What a nanobody needs at the surface of a DUF1488 protein

A glutamate projects from a helix of the target, a DUF1488 domain-containing protein from Burkholderiaceae, with a second glutamate a turn away and an exposed leucine on a nearby strand. The binder is a nanobody, numbered sequentially along its chain. Every structure and outcome here reflects how a prediction model sees the interface, and none comes from an experiment.

Target sequence: MNIHYSNDAPRFDGANLQLHFVAEVDGEALDCAITAEALEDHFGAQSALEGPLREAFARGQSRIHAVCTRAIEQGGGAVVLHSGRFRAPNVPDVPDLPDALH

Starting nanobody: QVQLVESGGGLVQPGGSLRLSCAASGSTFIFYLMGWYRQAPGEQRESVASMRKGGIADYADSVKGRFTISRDNAKNTVALQMNSLKPEDTAVYYCHAVLFTDSYTEAYWGQGTQVTVSS

The predicted pose of the binder on its target:
């Protein structure tokens, strides 16, 4: 399973307070998301406004992608990453994840 | 389930003030992240103010220093005090409530209340 992420800015979803990003899995685009609560709890978002959420996403992009990759591998599809996904012990070591994204 | 009902909109001159109120039904109000959004004709809905369930508030740059969000947990209400109103503040204002769990999100909108700032 080859999973790739772009550096494009995520899309803000104000209705559900989440940021959407694309995971390309074996050439297929999956619409994934991370919630504002997860960004506040684990990535330092100061509020659920779009600006603070985007700043937190940028700070945490590598870890967000690593956790998203693990979730896709376990569930086989698109995912919304809630705060529970970032609580130990299920958080992978981030420095080696780029090799898994090829 | 939560139902949200906004009130307090109206017509006001530039420099004036309005106070919007949002009444929420439901026994779990204190657990919701509350916010105010607005939408002008032909534009996308934008966030204006957000308040965490712990009471910490944040604001869009365009309204910072002029608008204040507050909540009254005893009355299940959230309010938006709008001072120094400008014509560009003209919009329908929506109350928004979100509850996050570890596995899903509940999100609710009110019906909206019109604010018109016109000379």
């Amino acid at each position: 399973m080859n999973i790739h992420y772009s550096n494009d800015a995520p899309r803000f979803d104000g209705a559900n307070l989440q940021l959407h990003f694309v995971a390309e899995v074996d050439g297929e685009a999956l619409d994934c998301a991370i919630t504002a609560e997860a960004l506040e709890d684990h990535f330092g978002a100061q509020s659920a406004l779009e600006g603070p959420l985007r700043e937190a996403f940028a700070r945490g992009q590598s870890r967000i992608h690593a956790v998203c990759t693990r979730a896709i591998e376990q569930g086989g599809g698109a995912v919304v990453l809630h705060s529970g996904r970032f609580r130990a012990p299920n958080v992978p070591d981030v420095p080696d994840l780029p090799d898994a994204l090829h | 389930q939560v139902q949200l009902v906004e009130s307090g909109g109206g017509l006001v001159q530039p420099g004036g003030s309005l106070r919007l109120s949002c009444a929420a039904s439901g026994s779990t109000f204190i657990f919701y992240l509350m916010g105010w959004y607005r939408q002008a004709p032909g534009e996308q809905r934008e966030s204006v103010a957000s308040m965490r369930k712990g009471g910490i508030a944040d604001y869009a740059d365009s309204v910072k220093g002029r608008f204040t969000i507050s909540r009254d947990n005893a009355k299940n209400t959230v309010a938006l005090q709008m001072n120094s109103l400008k014509p560009e503040d003209t919009a329908v204002y929506y109350c928004h409530a979100v509850l996050f769990t570890d596995s899903y999100t509940e999100a609710y909108w009110g019906q909206g209340t019109q604010v018109t700032v016109s000379s």

Each design is made from and compared with the parent, the best design so far. Its substitutions are kept only if it becomes the new parent.

1. What happens with valine in place of Tyr59 and leucine in place of His96? Tyr59 grazes the target's Leu49, while His96 hydrogen-bonds to the backbone of target Ala15 and rests against Ala15 and Leu17. The design ranks far worse, and no reliable binding pose emerges. Leucine's side chain cannot form that hydrogen bond, which may contribute.

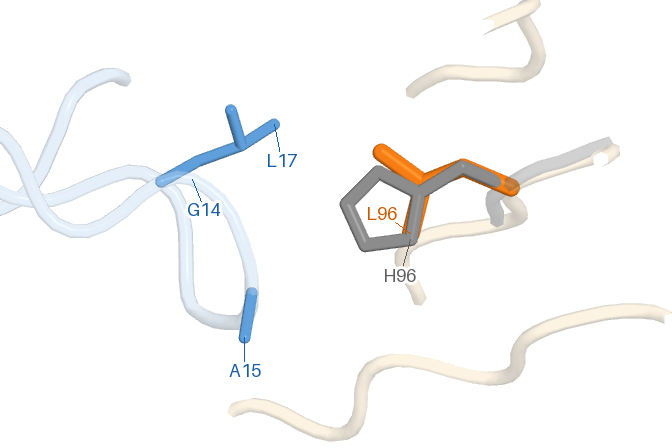
Leucine in place of His96 near Gly14, Ala15 and Leu17, with the old side chain gray, the new one orange and target residues blue. The close-ups each come from a single predicted structure, whose polar contacts are dashed; the discussion ignores those that don't recur across predictions.

2. How does the nanobody fare with leucine in place of Asp58 and glutamate in place of Phe100? Asp58 hydrogen-bonds to target Ser47 and contacts Leu49; Phe100 lies against target Leu17, Thr35 and Glu37. The modelled interface deteriorates sharply, leaving the pose uncertain. A negative charge beside Glu37 could be repelled.

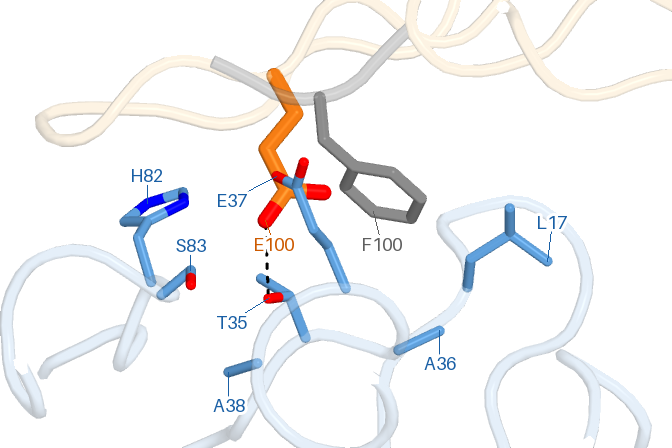
Glutamate in place of Phe100, with target Leu17, Thr35 and Glu37.

3. Consider tyrosine in place of Ser50, which contacts target Leu49, and leucine in place of Thr105, which brushes target Asn16, Thr35 and His82. What follows? The pair is predicted to destabilize the complex severely, and the model cannot place the binder with confidence. Tyrosine may be too bulky for the space beside Leu49.

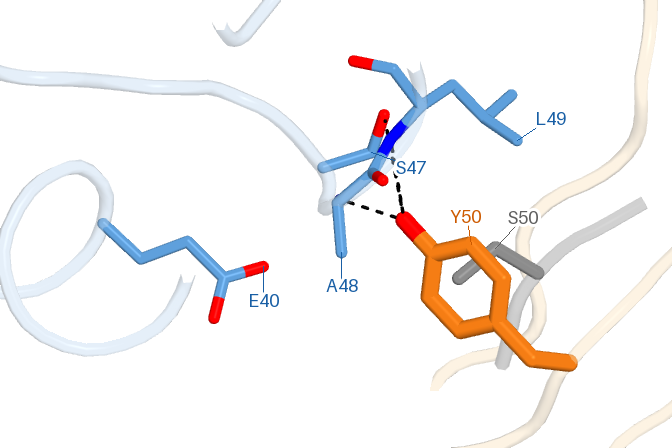
Tyrosine in place of Ser50, with target Ser47, Ala48 and Leu49.

4. What about tyrosine in place of Asp58, beside target Ser47 and Leu49, and lysine in place of Phe100, against target Leu17, Thr35 and Glu37? This design is far inferior by the score and lacks a dependable pose. Lysine might complement Glu37, but any such benefit fails to offset the cost of the pair.

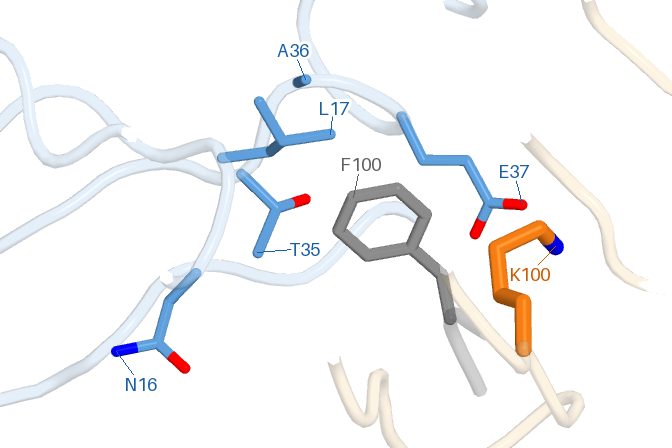
Lysine in place of Phe100, with target Leu17, Thr35 and Glu37.

5. What comes of serine in place of Phe100 and tyrosine in place of Ser103? Phe100 covers target Leu17, Thr35 and Glu37, and Ser103 makes a backbone hydrogen bond to target His82. The design ranks far better and becomes the parent. Ser100 hydrogen-bonds to Glu37, and Tyr103 meets target Val94. The pose shifts, bringing the binder's Tyr32 against Leu17, Ala36 and Glu37 while some contacts with target Ser47, Ala48 and Leu49 lapse. Removing the phenyl ring plausibly makes room for Tyr32, though neither substitution is tested alone.

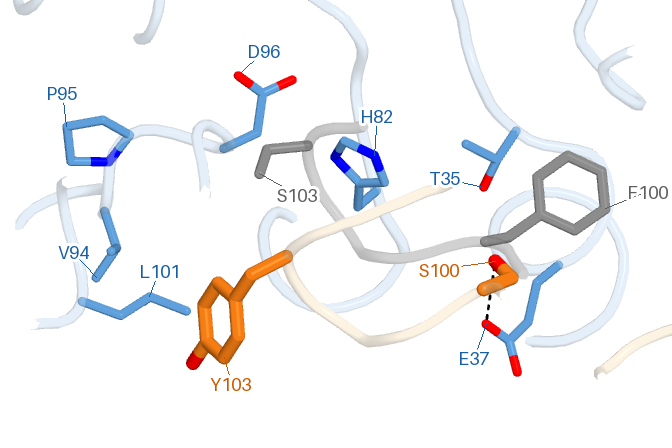
Serine in place of Phe100 and tyrosine in place of Ser103, with target Glu37, His82 and Val94.

6. What is the effect of arginine in place of both Lys53 and Gly54, serine in place of Thr101 and phenylalanine in place of Tyr104? Lys53 skims target Glu37, Gly54 has no regular partner, Thr101 brushes target Glu37, His82 and Ser83, and Tyr104 rests on target Pro98. The modelled interface improves, and all four pass into the new parent. Arg53 forms a salt bridge with Glu37, and the Ser101 backbone hydrogen-bonds to it; Arg54 and Phe104 only graze target Glu40 and His82, respectively. Fuller pairing of Glu37 is a likely reason.

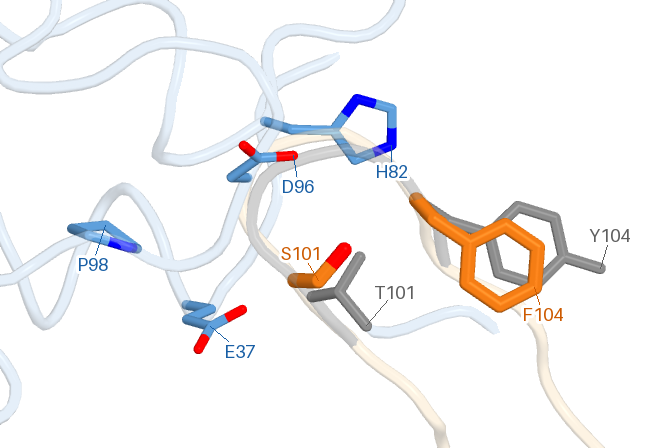
Serine in place of Thr101 and phenylalanine in place of Tyr104, with target Glu37, His82 and Pro98.

7. Suppose two earlier residues return: phenylalanine in place of Ser100, which hydrogen-bonds to target Glu37, and tyrosine in place of Phe104, which skims target His82. What results? The design ranks far worse, with no trustworthy pose. The ring at 100 removes a hydrogen-bond donor and may crowd the shifted interface.

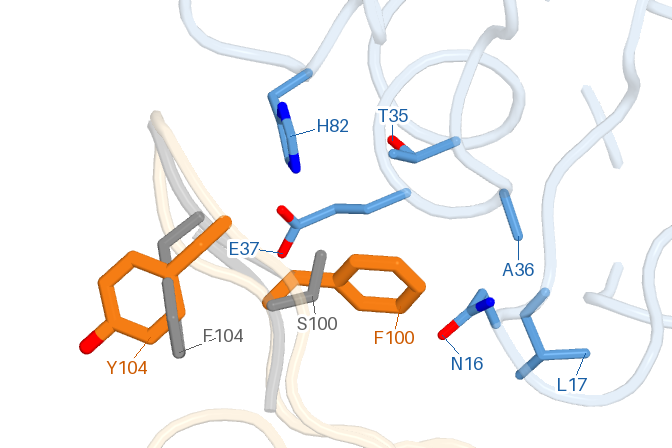
Phenylalanine in place of Ser100 and tyrosine in place of Phe104, with target Leu17, Glu37 and His82.

8. How do aspartate in place of Tyr32 and glycine in place of Asp102 perform? Tyr32 lies against target Leu17, Ala36 and Glu37 and hydrogen-bonds to Glu40. Asp102 forms a salt bridge with target Arg87 and a backbone hydrogen bond with Gly84. Binding is predicted to be much weaker, and the pose is unresolved. Probably Asp32 is unwelcome among glutamates, while glycine leaves Arg87 without its opposite charge.

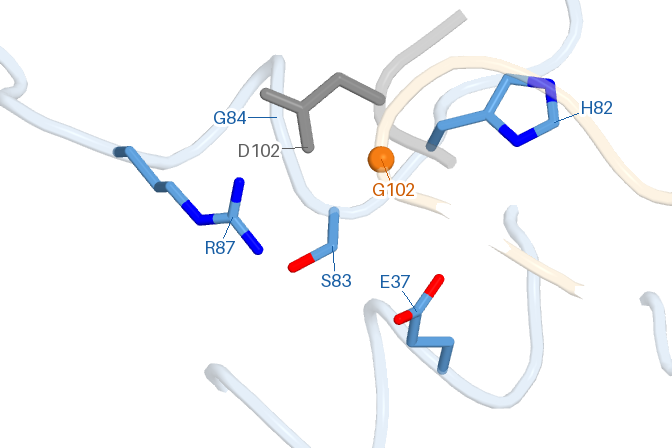
Glycine in place of Asp102, with target His82, Gly84 and Arg87.

9. What follows from alanine in place of Arg52, serine in place of Arg53, glutamate in place of Asp102 and glycine in place of Ala107? The arginines pair with target Glu40 and Glu37, Asp102 pairs with Arg87, and Ala107 contacts target Asn16. The result is far inferior by the score, without a credible pose. Losing the positive charges that face the acidic helix is a likely cause.

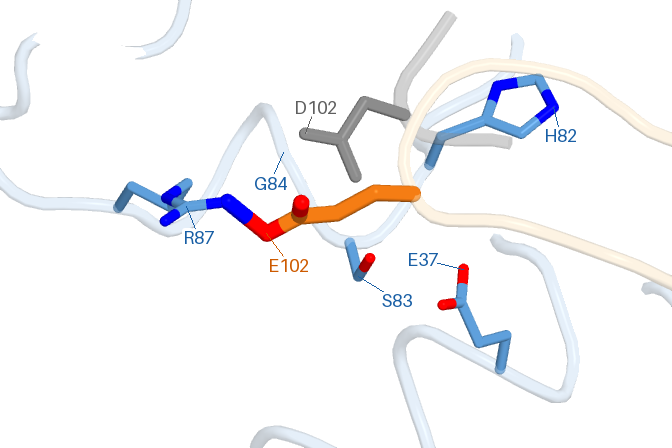
Glutamate in place of Asp102, with target Ser83, Gly84 and Arg87.

10. What does alanine in place of Ser100, a hydrogen-bond donor to target Glu37, do alongside leucine in place of Phe104, which skims target His82? The design ranks worse, though it keeps a pose. Ala100 still contacts Glu37 but loses the hydrogen bond, Leu104 still skims His82, and the binder's Thr105 gains a backbone hydrogen bond to His82. This suggests that the serine hydroxyl matters, beyond its small size.

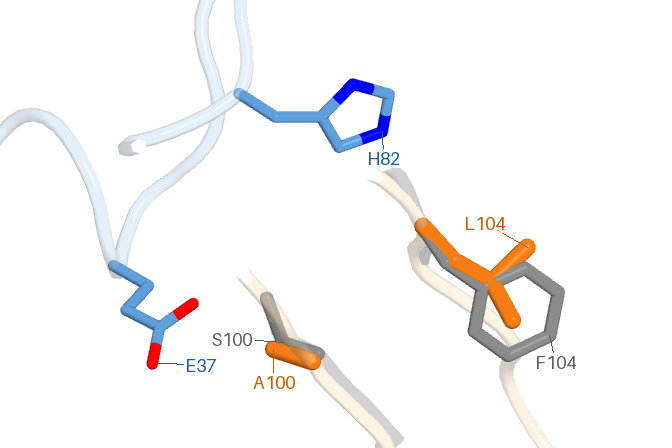
Alanine in place of Ser100 and leucine in place of Phe104, with target Glu37 and His82.

11. How does tyrosine in place of Asp102, the partner of target Gly84 and Arg87, combine with leucine in place of Phe104, near target His82? The modelled interface deteriorates greatly, and the binder's placement becomes doubtful. Leu104 is compatible with a pose in design 10, so suspicion falls on the large, uncharged Tyr102.

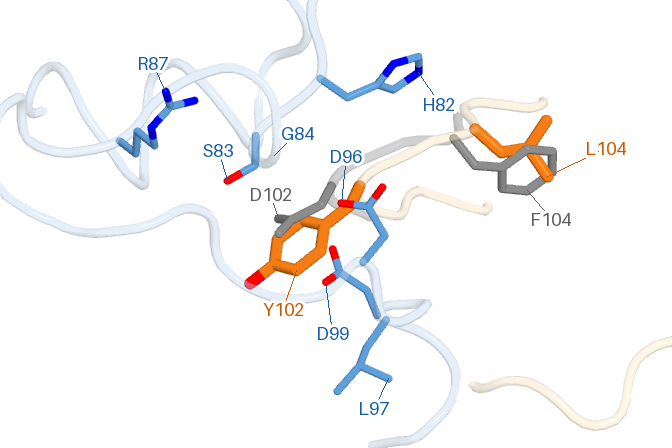
Tyrosine in place of Asp102 and leucine in place of Phe104, with target His82, Gly84 and Arg87.

12. Take asparagine in place of Tyr32, which spans target Leu17, Ala36, Glu37 and Glu40, and threonine in place of Arg53, which pairs with Glu37. What is predicted? The nanobody is expected to bind far more weakly, and no convincing pose appears. These short, neutral residues probably replace neither the ring's surface nor the arginine's charge.

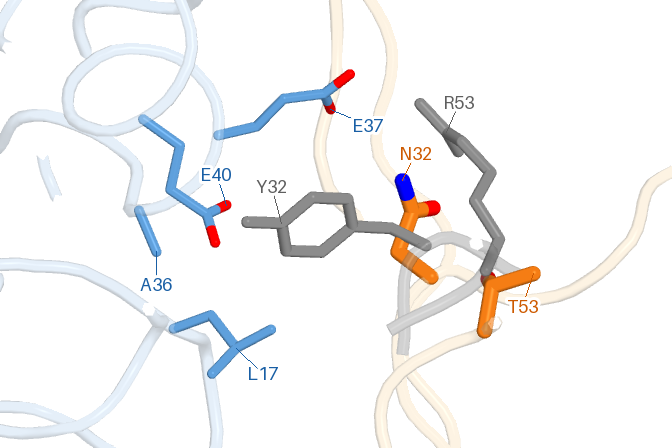
Asparagine in place of Tyr32 and threonine in place of Arg53, with target Leu17, Glu37 and Glu40.

13. What of tyrosine in place of Arg52, glutamine in place of Arg53 and proline in place of both Thr105 and Ala107? The arginines pair with target Glu40 and Glu37, with Arg52 also hydrogen-bonding to the Gln46 backbone. Thr105 hydrogen-bonds to target His82, and Ala107 contacts Asn16. The design ranks far worse and yields no reliable pose. The arginines' salt bridges are no longer possible, and the prolines may distort CDR3.

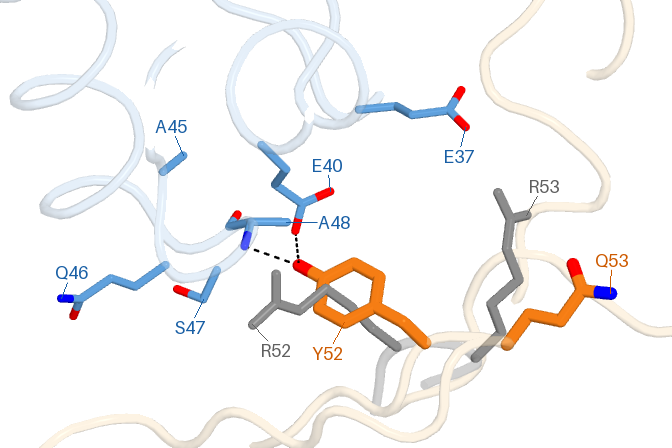
Tyrosine in place of Arg52 and glutamine in place of Arg53, with target Glu37, Glu40 and Gln46.

14. What happens with arginine in place of Ser101, whose backbone bonds to target Glu37, and glutamate in place of Asp102, which engages target Gly84 and Arg87? These substitutions are predicted to destabilize the complex strongly, leaving its arrangement uncertain. Glutamate preserves the charge, so longer side chains may simply fit this turn poorly.

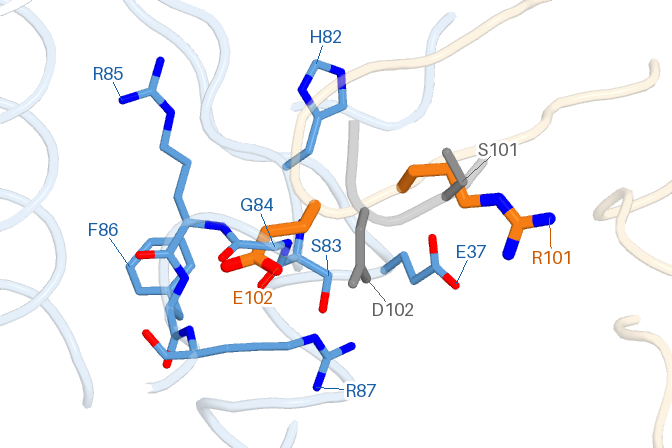
Arginine in place of Ser101 and glutamate in place of Asp102, with target Glu37, Gly84 and Arg87.

15. How does CDR3 respond to glycine in place of both Ser100 and Thr105, proline in place of Asp102 and methionine in place of Tyr103? Ser100 bonds to target Glu37, Asp102 to Gly84 and Arg87, and Thr105 to His82, which Tyr103 now only brushes. The design is far inferior by the score, with no settled pose. Stripping so many polar groups while changing backbone flexibility could well unseat the loop.

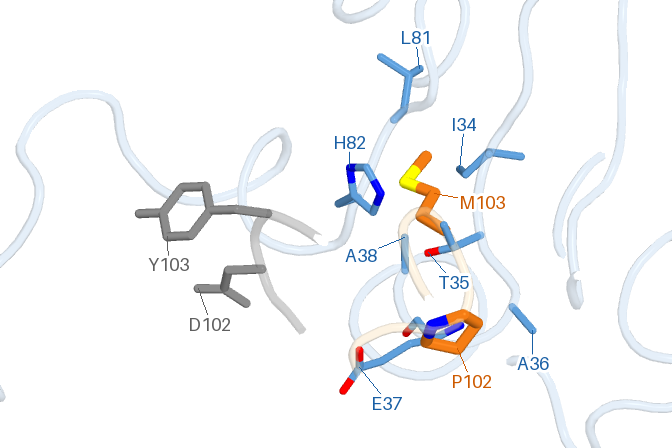
Proline in place of Asp102 and methionine in place of Tyr103, with target Thr35, Glu37 and His82.

16. What results from arginine in place of Ser100, bonded to target Glu37, and tryptophan in place of Tyr103, grazing target His82? The design ranks far worse. Arg100 hydrogen-bonds to the backbone of target Asn16 and Leu17 instead, and Trp103 lies against target Gly84, Val91 and Pro92. The pose shifts, costing the binder's Tyr32 and Arg52 their hydrogen bonds to Glu40 and Gln46, respectively. The new contacts apparently do not repay those losses.

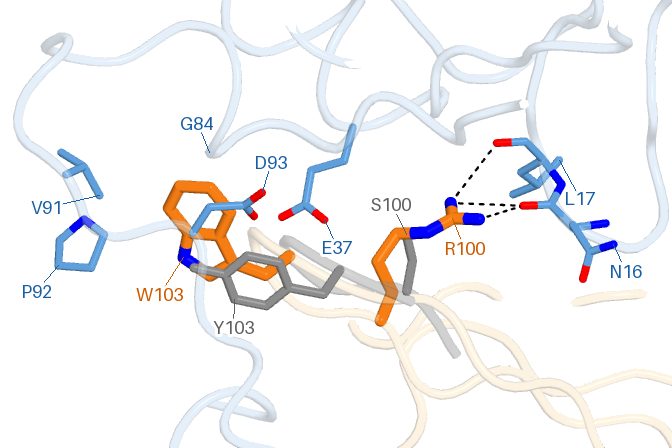
Arginine in place of Ser100 and tryptophan in place of Tyr103, with target Asn16, Leu17, Val91 and Pro92.

17. Both Tyr32 and Val98 rest on target Leu17, and Tyr32 also reaches the acidic helix. What do valine in place of Tyr32 and threonine in place of Val98 bring? Predicted binding is much weaker, and the model finds no firm pose. A smaller residue at 32 and a more polar one at 98 probably cover Leu17 poorly.

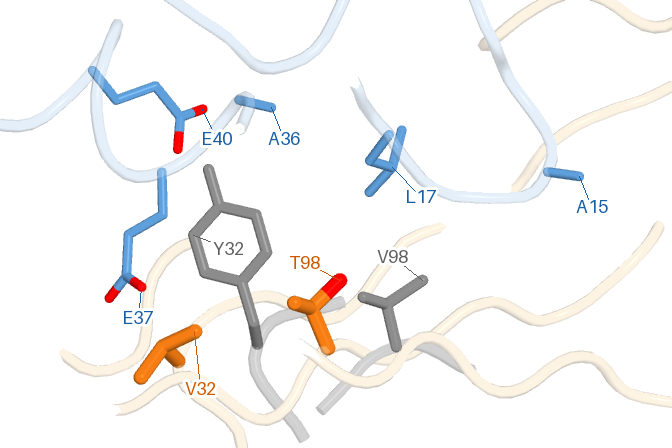
Valine in place of Tyr32 and threonine in place of Val98, with target Leu17, Ala36 and Glu40.

18. What about histidine in place of both Arg52, which engages target Glu40, Gln46 and Ser47, and Val98, which contacts target Leu17? The modelled interface deteriorates markedly, and the pose is unclear. Histidine, mostly neutral and shorter than arginine, seems a poor partner for Glu40 and may be too bulky or polar at 98.

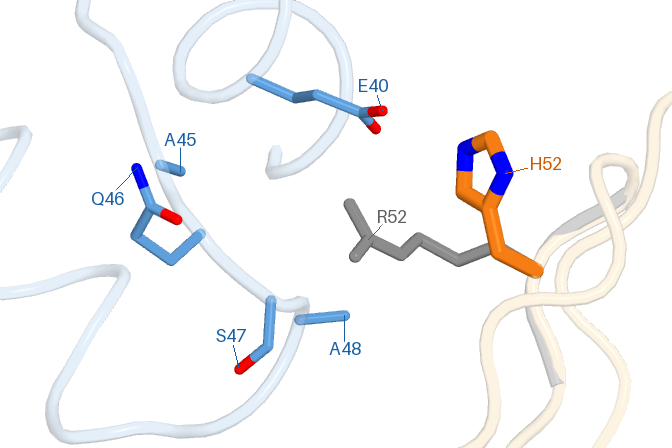
Histidine in place of Arg52, with target Glu40, Gln46 and Ser47.

19. Neither Phe29 nor Ile56 touches the target consistently. What do serine in place of Phe29 and lysine in place of Ile56 do? The design ranks better and becomes the parent. Neither new residue makes a lasting contact, though the binder's Arg52 now also meets target Ala48. The contacts do not clearly explain the gain.

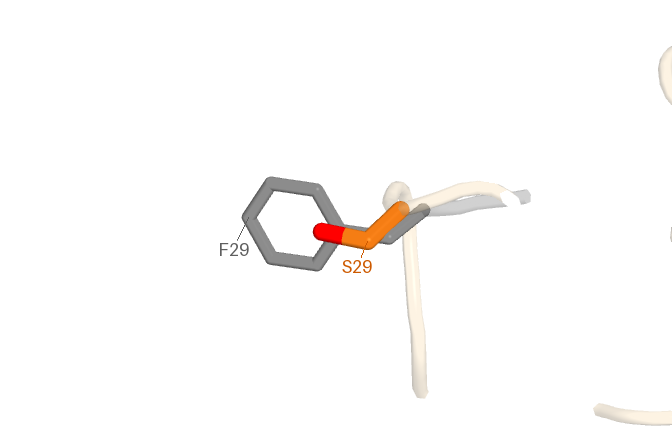
Serine in place of Phe29, with no target residue close enough to be drawn.

Design 19 is the best overall, carrying the substitutions of designs 5, 6 and 19. It ranks far better than the starting nanobody, and its interface is predicted with confidence.

Final nanobody: QVQLVESGGGLVQPGGSLRLSCAASGSTSIFYLMGWYRQAPGEQRESVASMRRRGKADYADSVKGRFTISRDNAKNTVALQMNSLKPEDTAVYYCHAVLSSDYFTEAYWGQGTQVTVSS

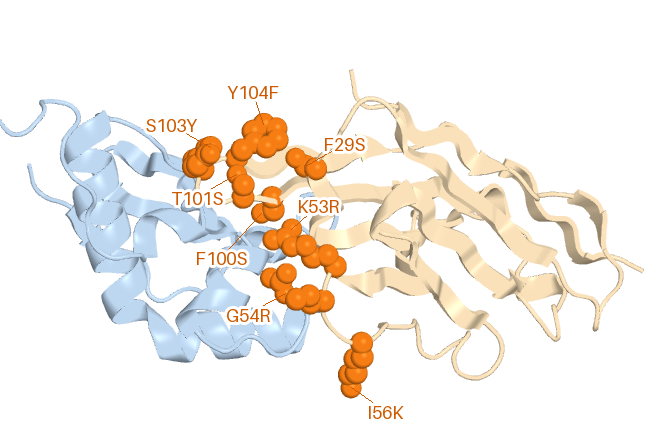
The final complex, with the target pale blue, the binder pale orange and side chains that differ from the start as orange spheres.

Because substitutions always come in groups, preferences at single positions remain inferences. The predictions favor surrounding the target's Glu37 and Glu40 with positive charges and hydrogen-bond donors: arginines at binder positions 52 and 53, a small hydroxyl-bearing residue at 100 and the backbone of 101. They favor tyrosine at 32, linking that helix to target Leu17, with nonpolar Leu33 and Val98 alongside. At the edges, the binder's Asp102 engages target Gly84 and Arg87, Thr105 bonds to His82, and Tyr37 and His96 bond to the backbone of Gly14 and Ala15. The predictions disfavor acidic residues facing the helix, bulk at 100, removal of the arginines' charge, a smaller residue at 32 and any tested replacement of Asp102, even glutamate.